Substitutions in a minibinder directed at a bacterial NifU domain protein

The target was a bacterial NifU N-terminal domain-containing protein of the NIF system for iron-sulfur cluster assembly. The site comprised its N-terminal segment and adjoining helix, cysteine-bearing loops, and nearby helical residues, including an arginine.

Target sequence: MDLYTETILDHYQNPHHVGELVDHSVRVVEHNPVCGDKIQLDLIIKNGAVSDLAFVGDGCAISQAAMSLLTDEVKGKKISVLKKMVPAKIYDLLHVPISPGRVKCALLGYVALENALKSVKKK

Starting binder, 86 residues: NLTKEEIKEALSEIILDILEASSNKERFKEAYEFLKEFLTKHGLEDLLKEIEELAEEVLASPSLNSPRARRSIYRIARILKEAVKR

Predicted starting complex, target first:
Amino acid sequence: MDLYTETILDHYQNPHHVGELVDHSVRVVEHNPVCGDKIQLDLIIKNGAVSDLAFVGDGCAISQAAMSLLTDEVKGKKISVLKKMVPAKIYDLLHVPISPGRVKCALLGYVALENALKSVKKK
Amino acid sequence: NLTKEEIKEALSEIILDILEASSNKERFKEAYEFLKEFLTKHGLEDLLKEIEELAEEVLASPSLNSPRARRSIYRIARILKEAVKR
């Protein structure tokens, strides 16, 4: 109980992998039209793995913390593994009770990642 | 009439409402107005006084993503979190 907001506050105060990557392999921009949150995600892909990533955006504390935690989870992993990731992983990373009203903000980064990975295999 | 434990559970939900609203000034204002009413109704005016200037600073900020606004939102959430623990 005492830690369910601690993870969010830590990653809100000190988000990981914030910025842009000049030499990105993939860049996507994702919008949440309901609240107006916006995120840009850069990936560098080497040997079928995400070797580096970074994000920028004007998201709420929940969406920023989720993105920060997600970047830690994604870095260094193969695209084939990442394509198997399900949305529930985001809820696990945040350590909060699942609420339909809050999950949509939390999934902004997951949707951005999904779209970035799809752009690698169009056919 | 809420018990002490029910008040703590409600405050925990309000913390999440504030964090969800942290990028949108109108939503933050709504969450803060609800928090003010809740604290006043349950005799927690001392807690309201601790956060009042921080909340006004957030509402006066041109961007809720500025370092100062983010720090104020963070401090509000921390103050409320500590109150929930006690």

All structures and binding effects described here were computed, not measured. Each round modified the parent sequence, the best design up to that point, which was replaced only where stated.

Round 1 combined E13D, S22E and R78K. Binder Glu13 had formed a salt bridge with target Arg102, Ser22 had hydrogen-bonded to the target Ala61 backbone, and Arg78 had engaged target Glu6 and Leu9. Predicted affinity was far lower. No reliable complex emerged, leaving the cause unresolved.

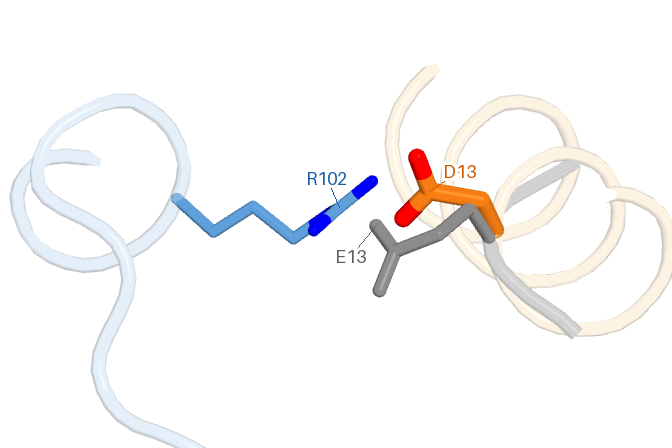
E13D overlaid on the parent pose near target Arg102, with the old side chain gray, the new one orange and target residues blue. Throughout, dashed lines are the polar contacts of just the one model drawn; the description keeps to bonds found in a majority of the models.

Round 2 introduced D17N and A77M, where binder Asp17 had paired with target Arg102 and Ala77 had rested against target Leu9. The predicted effect was negative. Methionine kept the leucine contact, while asparagine reduced the salt bridge to a hydrogen bond. Binder Leu19 lost target Leu9, and hydrogen bonds to target Gln64 disappeared, suggesting a wider disturbance.

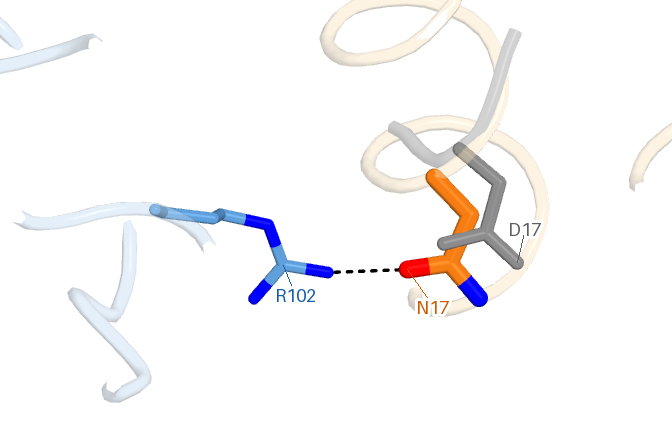
D17N beside target Arg102.

Round 3 tested N65Q, R70K and Y74W. The original residues had touched target Asp58 and Gln64, Tyr12 and Gln64, and Leu9 and Gln13, respectively. Predicted affinity was essentially unchanged. Glutamine kept both partners, lysine retained only packing against target Tyr12, and tryptophan added that tyrosine and a hydrogen bond to the target Leu9 backbone. Gains and losses may have cancelled.

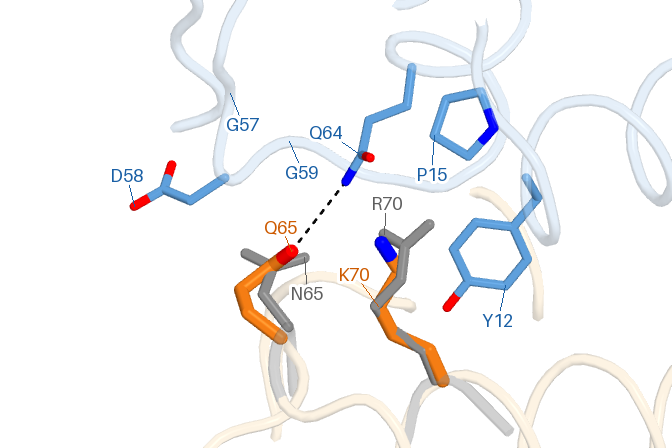
N65Q and R70K with target Tyr12, Asp58 and Gln64.

In round 4, S12F replaced a serine with no persistent partner, and E20A replaced a glutamate salt-bridged to target Arg102. The pair was predicted to strengthen binding and was carried forward. Binder Phe12 lay against target Met1, Thr5, Val96 and Pro97, Ala20 still touched target Arg102, and Arg27 reached target Cys35. Added nonpolar contact or less crowding of acidic side chains could have contributed.

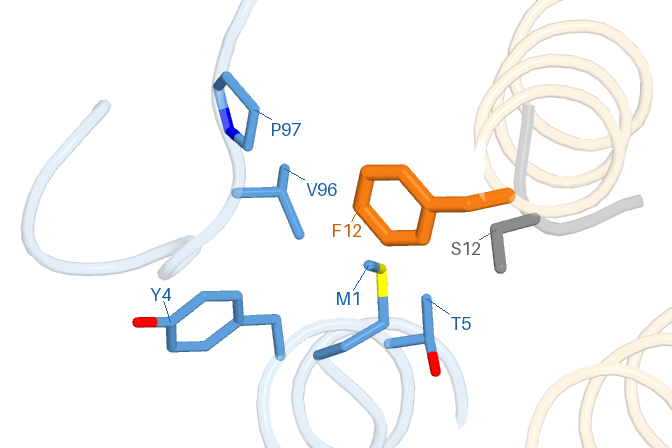
S12F among target Met1, Thr5, Val96 and Pro97.

Round 5 brought L16F, L19E and R78W. Binder Leu16 had contacted target Arg102, Leu19 had nestled among target Leu9, Ala61 and Ile62, and Arg78 had paired with target Glu6. By the model, the variant was much less likely to bind. It had no dependable pose, although burying a charge at binder position 19 was a plausible liability.

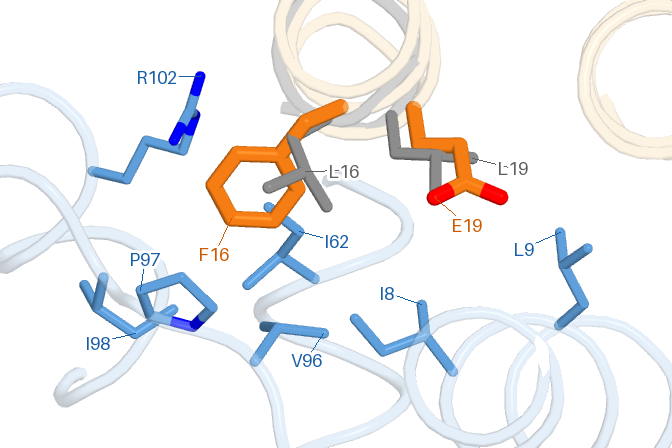
L16F and L19E overlaid on the parent pose near target Leu9, Ile62 and Arg102.

Round 6 revisited E13D and S22E, at residues bonded to target Arg102 and Ala61, respectively. Predicted affinity fell. Binder Asp13 kept a backbone hydrogen bond but no salt bridge, Glu22 touched target Cys35 instead of Ala61, and Phe12 lost target Val96 and Pro97. Glutamate may have been too long for the serine's niche. The drop was milder than in round 1, but the different parent sequence prevented assigning that difference to R78K.

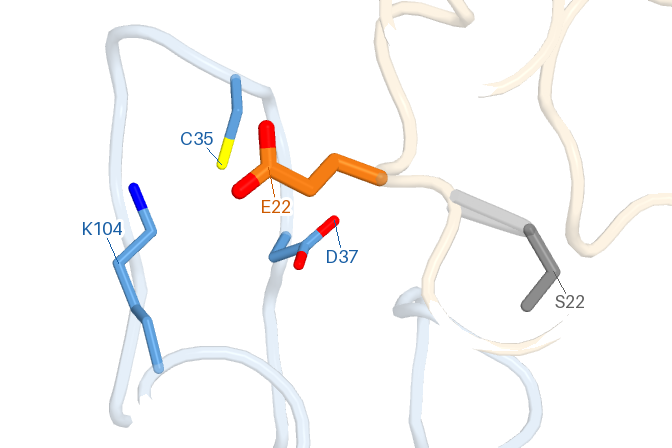
S22E near target Cys35, Asp37 and Lys104, with the old binder overlaid on the new pose.

Round 7 paired A20P with R27Q, at residues adjoining target Arg102 and Cys35, respectively. The predicted effect was strongly negative, and the binder could not be placed reliably. Proline lacks a backbone amide hydrogen and may have distorted the binder's first helix.

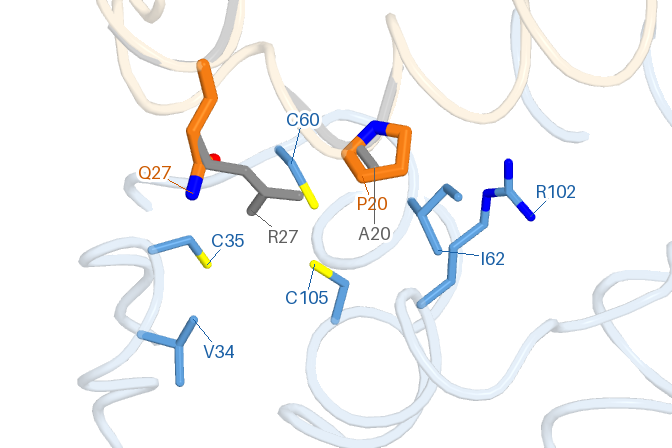
A20P and R27Q with target Cys35, Ile62 and Arg102.

Round 8 applied I73F and Y74H to the binder's fourth helix, where isoleucine had met target Tyr12 and tyrosine had covered target Leu9 and Gln13. These substitutions were predicted to weaken binding greatly. No credible complex was obtained, so a poorer fit against the target helix remained conjecture.

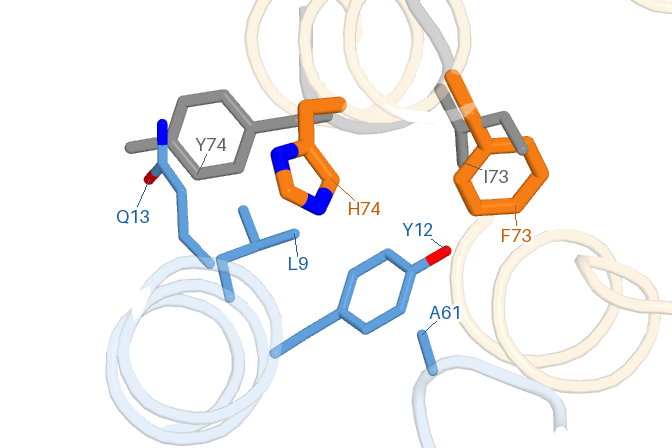
I73F and Y74H facing target Leu9, Tyr12 and Gln13.

Round 9 tested F12K and N65Q. Binder Phe12 had covered target Met1, Thr5, Val96 and Pro97, and loop residue Asn65 had touched target Asp58. Predicted affinity was higher, and this variant became the parent sequence. Lysine found no stable partner, but binder Gln65 hydrogen-bonded to target Gln64, Leu16 reached target Val96, and Arg78 paired with target Asp10. These gains perhaps outweighed the lost aromatic packing.

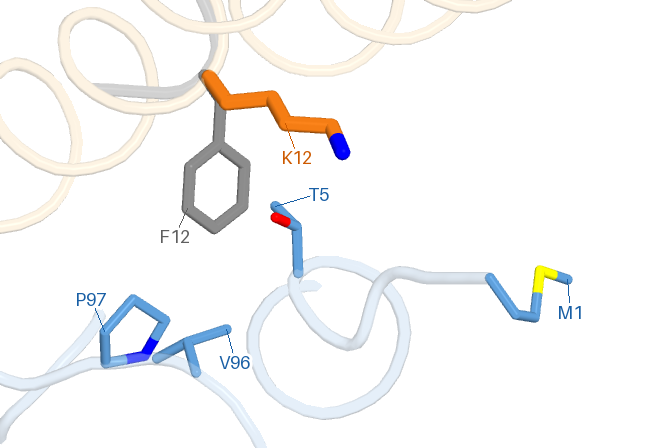
F12K near target Met1, Thr5, Val96 and Pro97.

In round 10, K12F restored phenylalanine at an unengaged position, and K81L replaced a lysine salt-bridged to target Glu6. The model rated this variant less likely to bind. Phenylalanine touched target Met1 and Pro97, and leucine met target Asp2, Thr5 and Glu6. Binder Lys85 took over the salt bridge, but binder Glu82 approached the same acidic partner and Arg78 lost target Leu9 and Asp10, possibly worsening the charge balance.

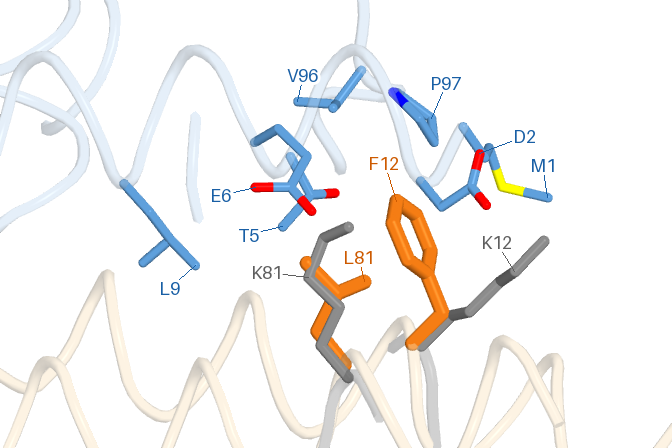
K81L and K12F with target Met1, Thr5, Glu6 and Pro97.

Round 11 combined R70K, S72D and K81L. Binder Arg70 had hydrogen-bonded to target Tyr12 and Gln64, Ser72 had lacked a lasting partner, and Lys81 had paired with target Glu6. The predicted effect was negative. Binder Lys70 lost those hydrogen bonds, Asp72 remained unengaged, and Leu81 touched target Thr5 and Glu6. Reduced packing by binder Leu16, Leu19 and Arg78 may have contributed.

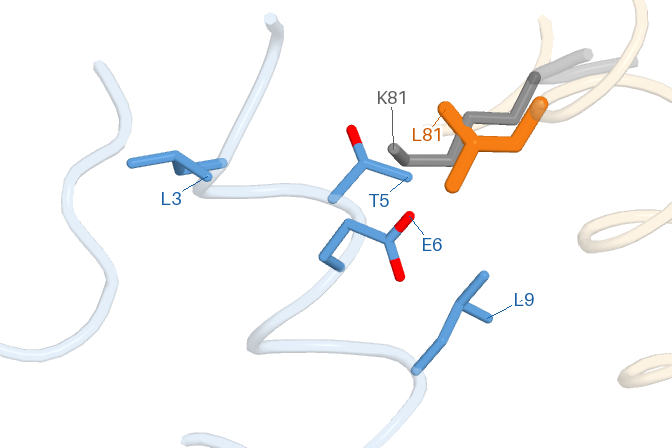
K81L beside target Leu3, Thr5, Glu6 and Leu9.

Round 12 introduced E13R and D17H, at residues salt-bridged to target Arg102, and K81Q, at the partner of target Glu6. Predicted affinity stayed about level. Binder Arg13 and His17 only grazed target Arg102, whereas Gln81 touched target Leu3 and hydrogen-bonded to target Tyr4 and Glu6. New contacts near the target's N-terminus may have offset the missing salt bridges.

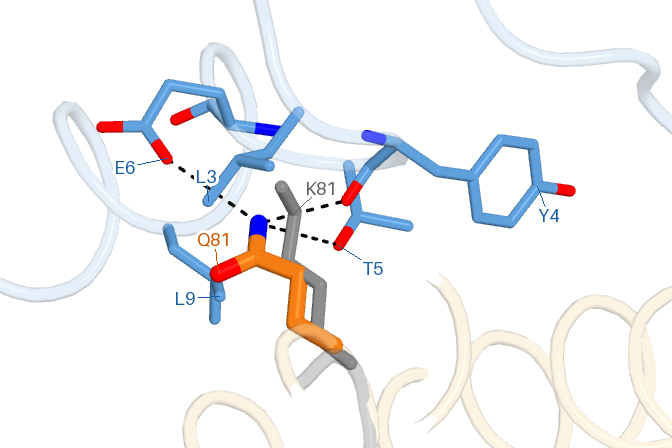
K81Q with target Leu3, Tyr4 and Glu6.

Round 13 comprised I15Q, E53S and K81L. Binder Ile15 had brushed target Thr5, Glu53 in the third helix had made no sustained contact, and Lys81 had paired with target Glu6. The predicted effect was positive, and all three were retained. Binder Gln15 hydrogen-bonded to target Thr5, Leu81 lay against target Tyr4 and Glu6, and Ser53 stayed unengaged. A polar partner for the threonine hydroxyl offered a plausible explanation, although no substitution was isolated.

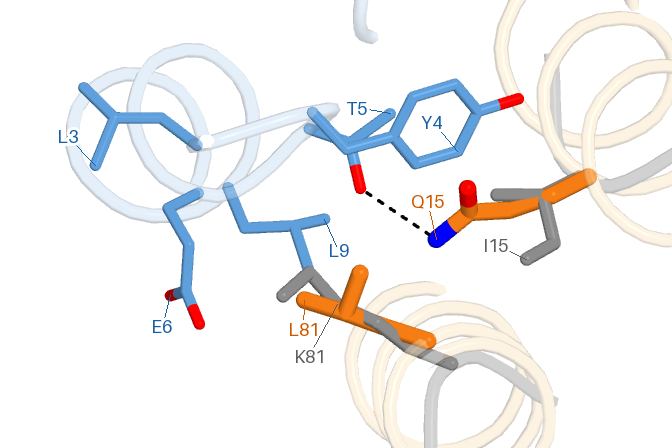
K81L and I15Q near target Tyr4, Thr5 and Glu6.

Round 14 tested K12S, Q15F and I73V, at residues that in the new parent sequence contacted target Tyr4, Thr5 and Tyr12, respectively. Predicted affinity dropped sharply. Serine touched target Met1, phenylalanine covered target Met1, Thr5 and Leu9, and valine kept target Tyr12. The added packing apparently could not replace the contacts with target Tyr4 and the hydrogen bond to target Thr5.

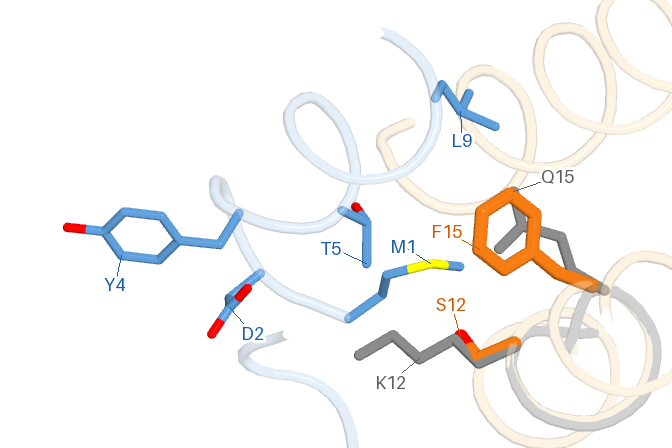
Q15F and K12S with target Met1, Tyr4, Thr5 and Leu9.

Round 15 joined L19I with S22G. Binder Leu19 had fitted among target Leu9, Ala61 and Ile62, and Ser22 had bonded to the target Ala61 backbone. Binding became far less likely, by the model. Isoleucine kept a backbone hydrogen bond to target Ala61 but packed only against Ile62, while glycine made glancing contacts. Binder Ser23 also lost its hydrogen bonds to target Asp37 and Cys60, suggesting that the grip on the target loops had loosened.

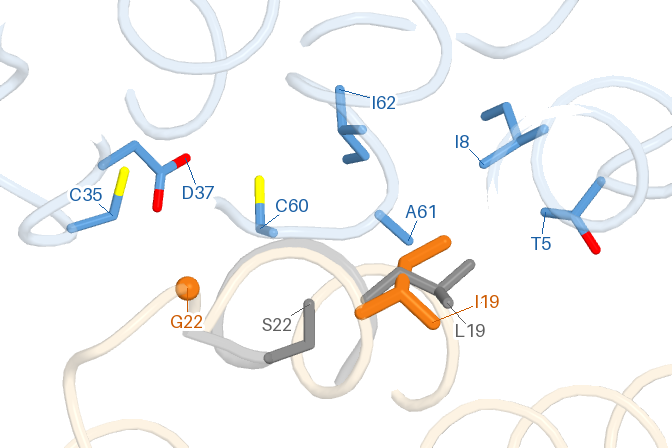
L19I and S22G near target Asp37, Cys60, Ala61 and Ile62.

Round 16 introduced Q15S, R27M and I73L. Binder Gln15 had bonded to target Thr5, Arg27 had skimmed target Cys35, and Ile73 had rested on target Tyr12. The set was predicted to weaken binding substantially. Serine and methionine held no persistent contacts, and leucine scarcely reached the tyrosine. Insufficient reach at binder position 15 and altered branching at position 73 were possible causes.

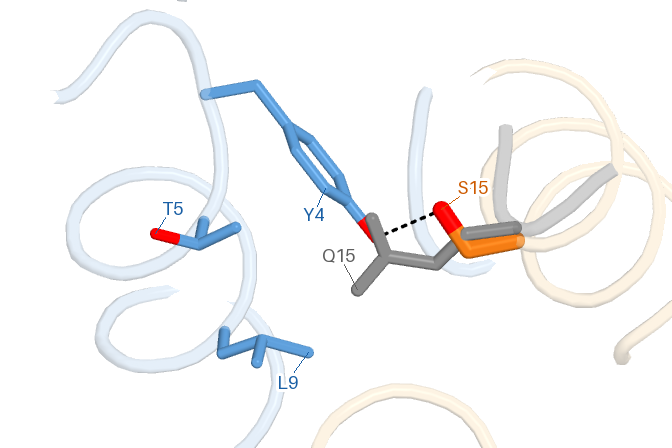
Q15S beside target Tyr4, Thr5 and Leu9.

The best design came from round 13 and differed from the start by S12K, I15Q, E20A, E53S, N65Q and K81L. Its interface was modelled with confidence, and its predicted affinity was far higher than that of the starting binder.

Final sequence: NLTKEEIKEALKEIQLDILAASSNKERFKEAYEFLKEFLTKHGLEDLLKEIESLAEEVLASPSLQSPRARRSIYRIARILLEAVKR

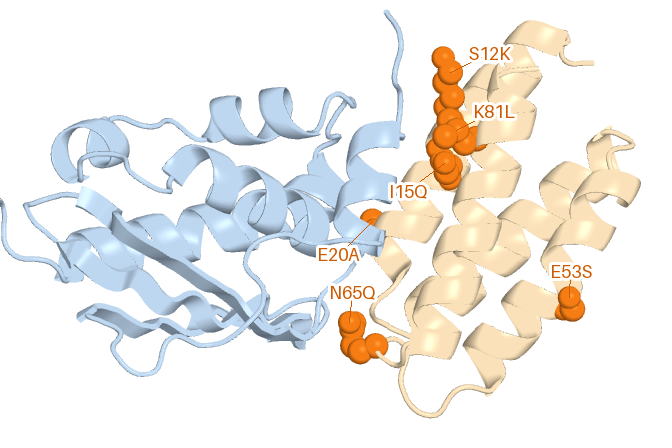
The final complex, with the target pale blue, the binder pale orange and side chains differing from the start as orange spheres.

Overall, the predictions favored an interface carried by the binder's first and fourth helices, although grouped substitutions left individual preferences as inferences. Along the first helix and following loop, they favored glutamine at position 15 for target Thr5, leucine at 16 for target Tyr4, Val96 and Arg102, leucine at 19 for target Leu9, Ala61 and Ile62, alanine at 20, and small hydrogen-bonding serines at 22 and 23. Acids at binder positions 13 and 17 suited target Arg102 but appeared replaceable alongside other changes. In the fourth helix, binder Arg70, Ile73, Tyr74 and Ala77 fitted the target face bearing Leu9, Tyr12 and Gln13, while binder Arg78 and Lys85 complemented target Glu6. Binder Lys12, Gln65 and Leu81 belonged to favorable combinations without being shown to help alone. The predictions argued against combinations that placed charge or beta-branching at binder position 19, proline at 20, glutamate or glycine at 22, or phenylalanine or serine at 15, and against those that replaced binder Ile73.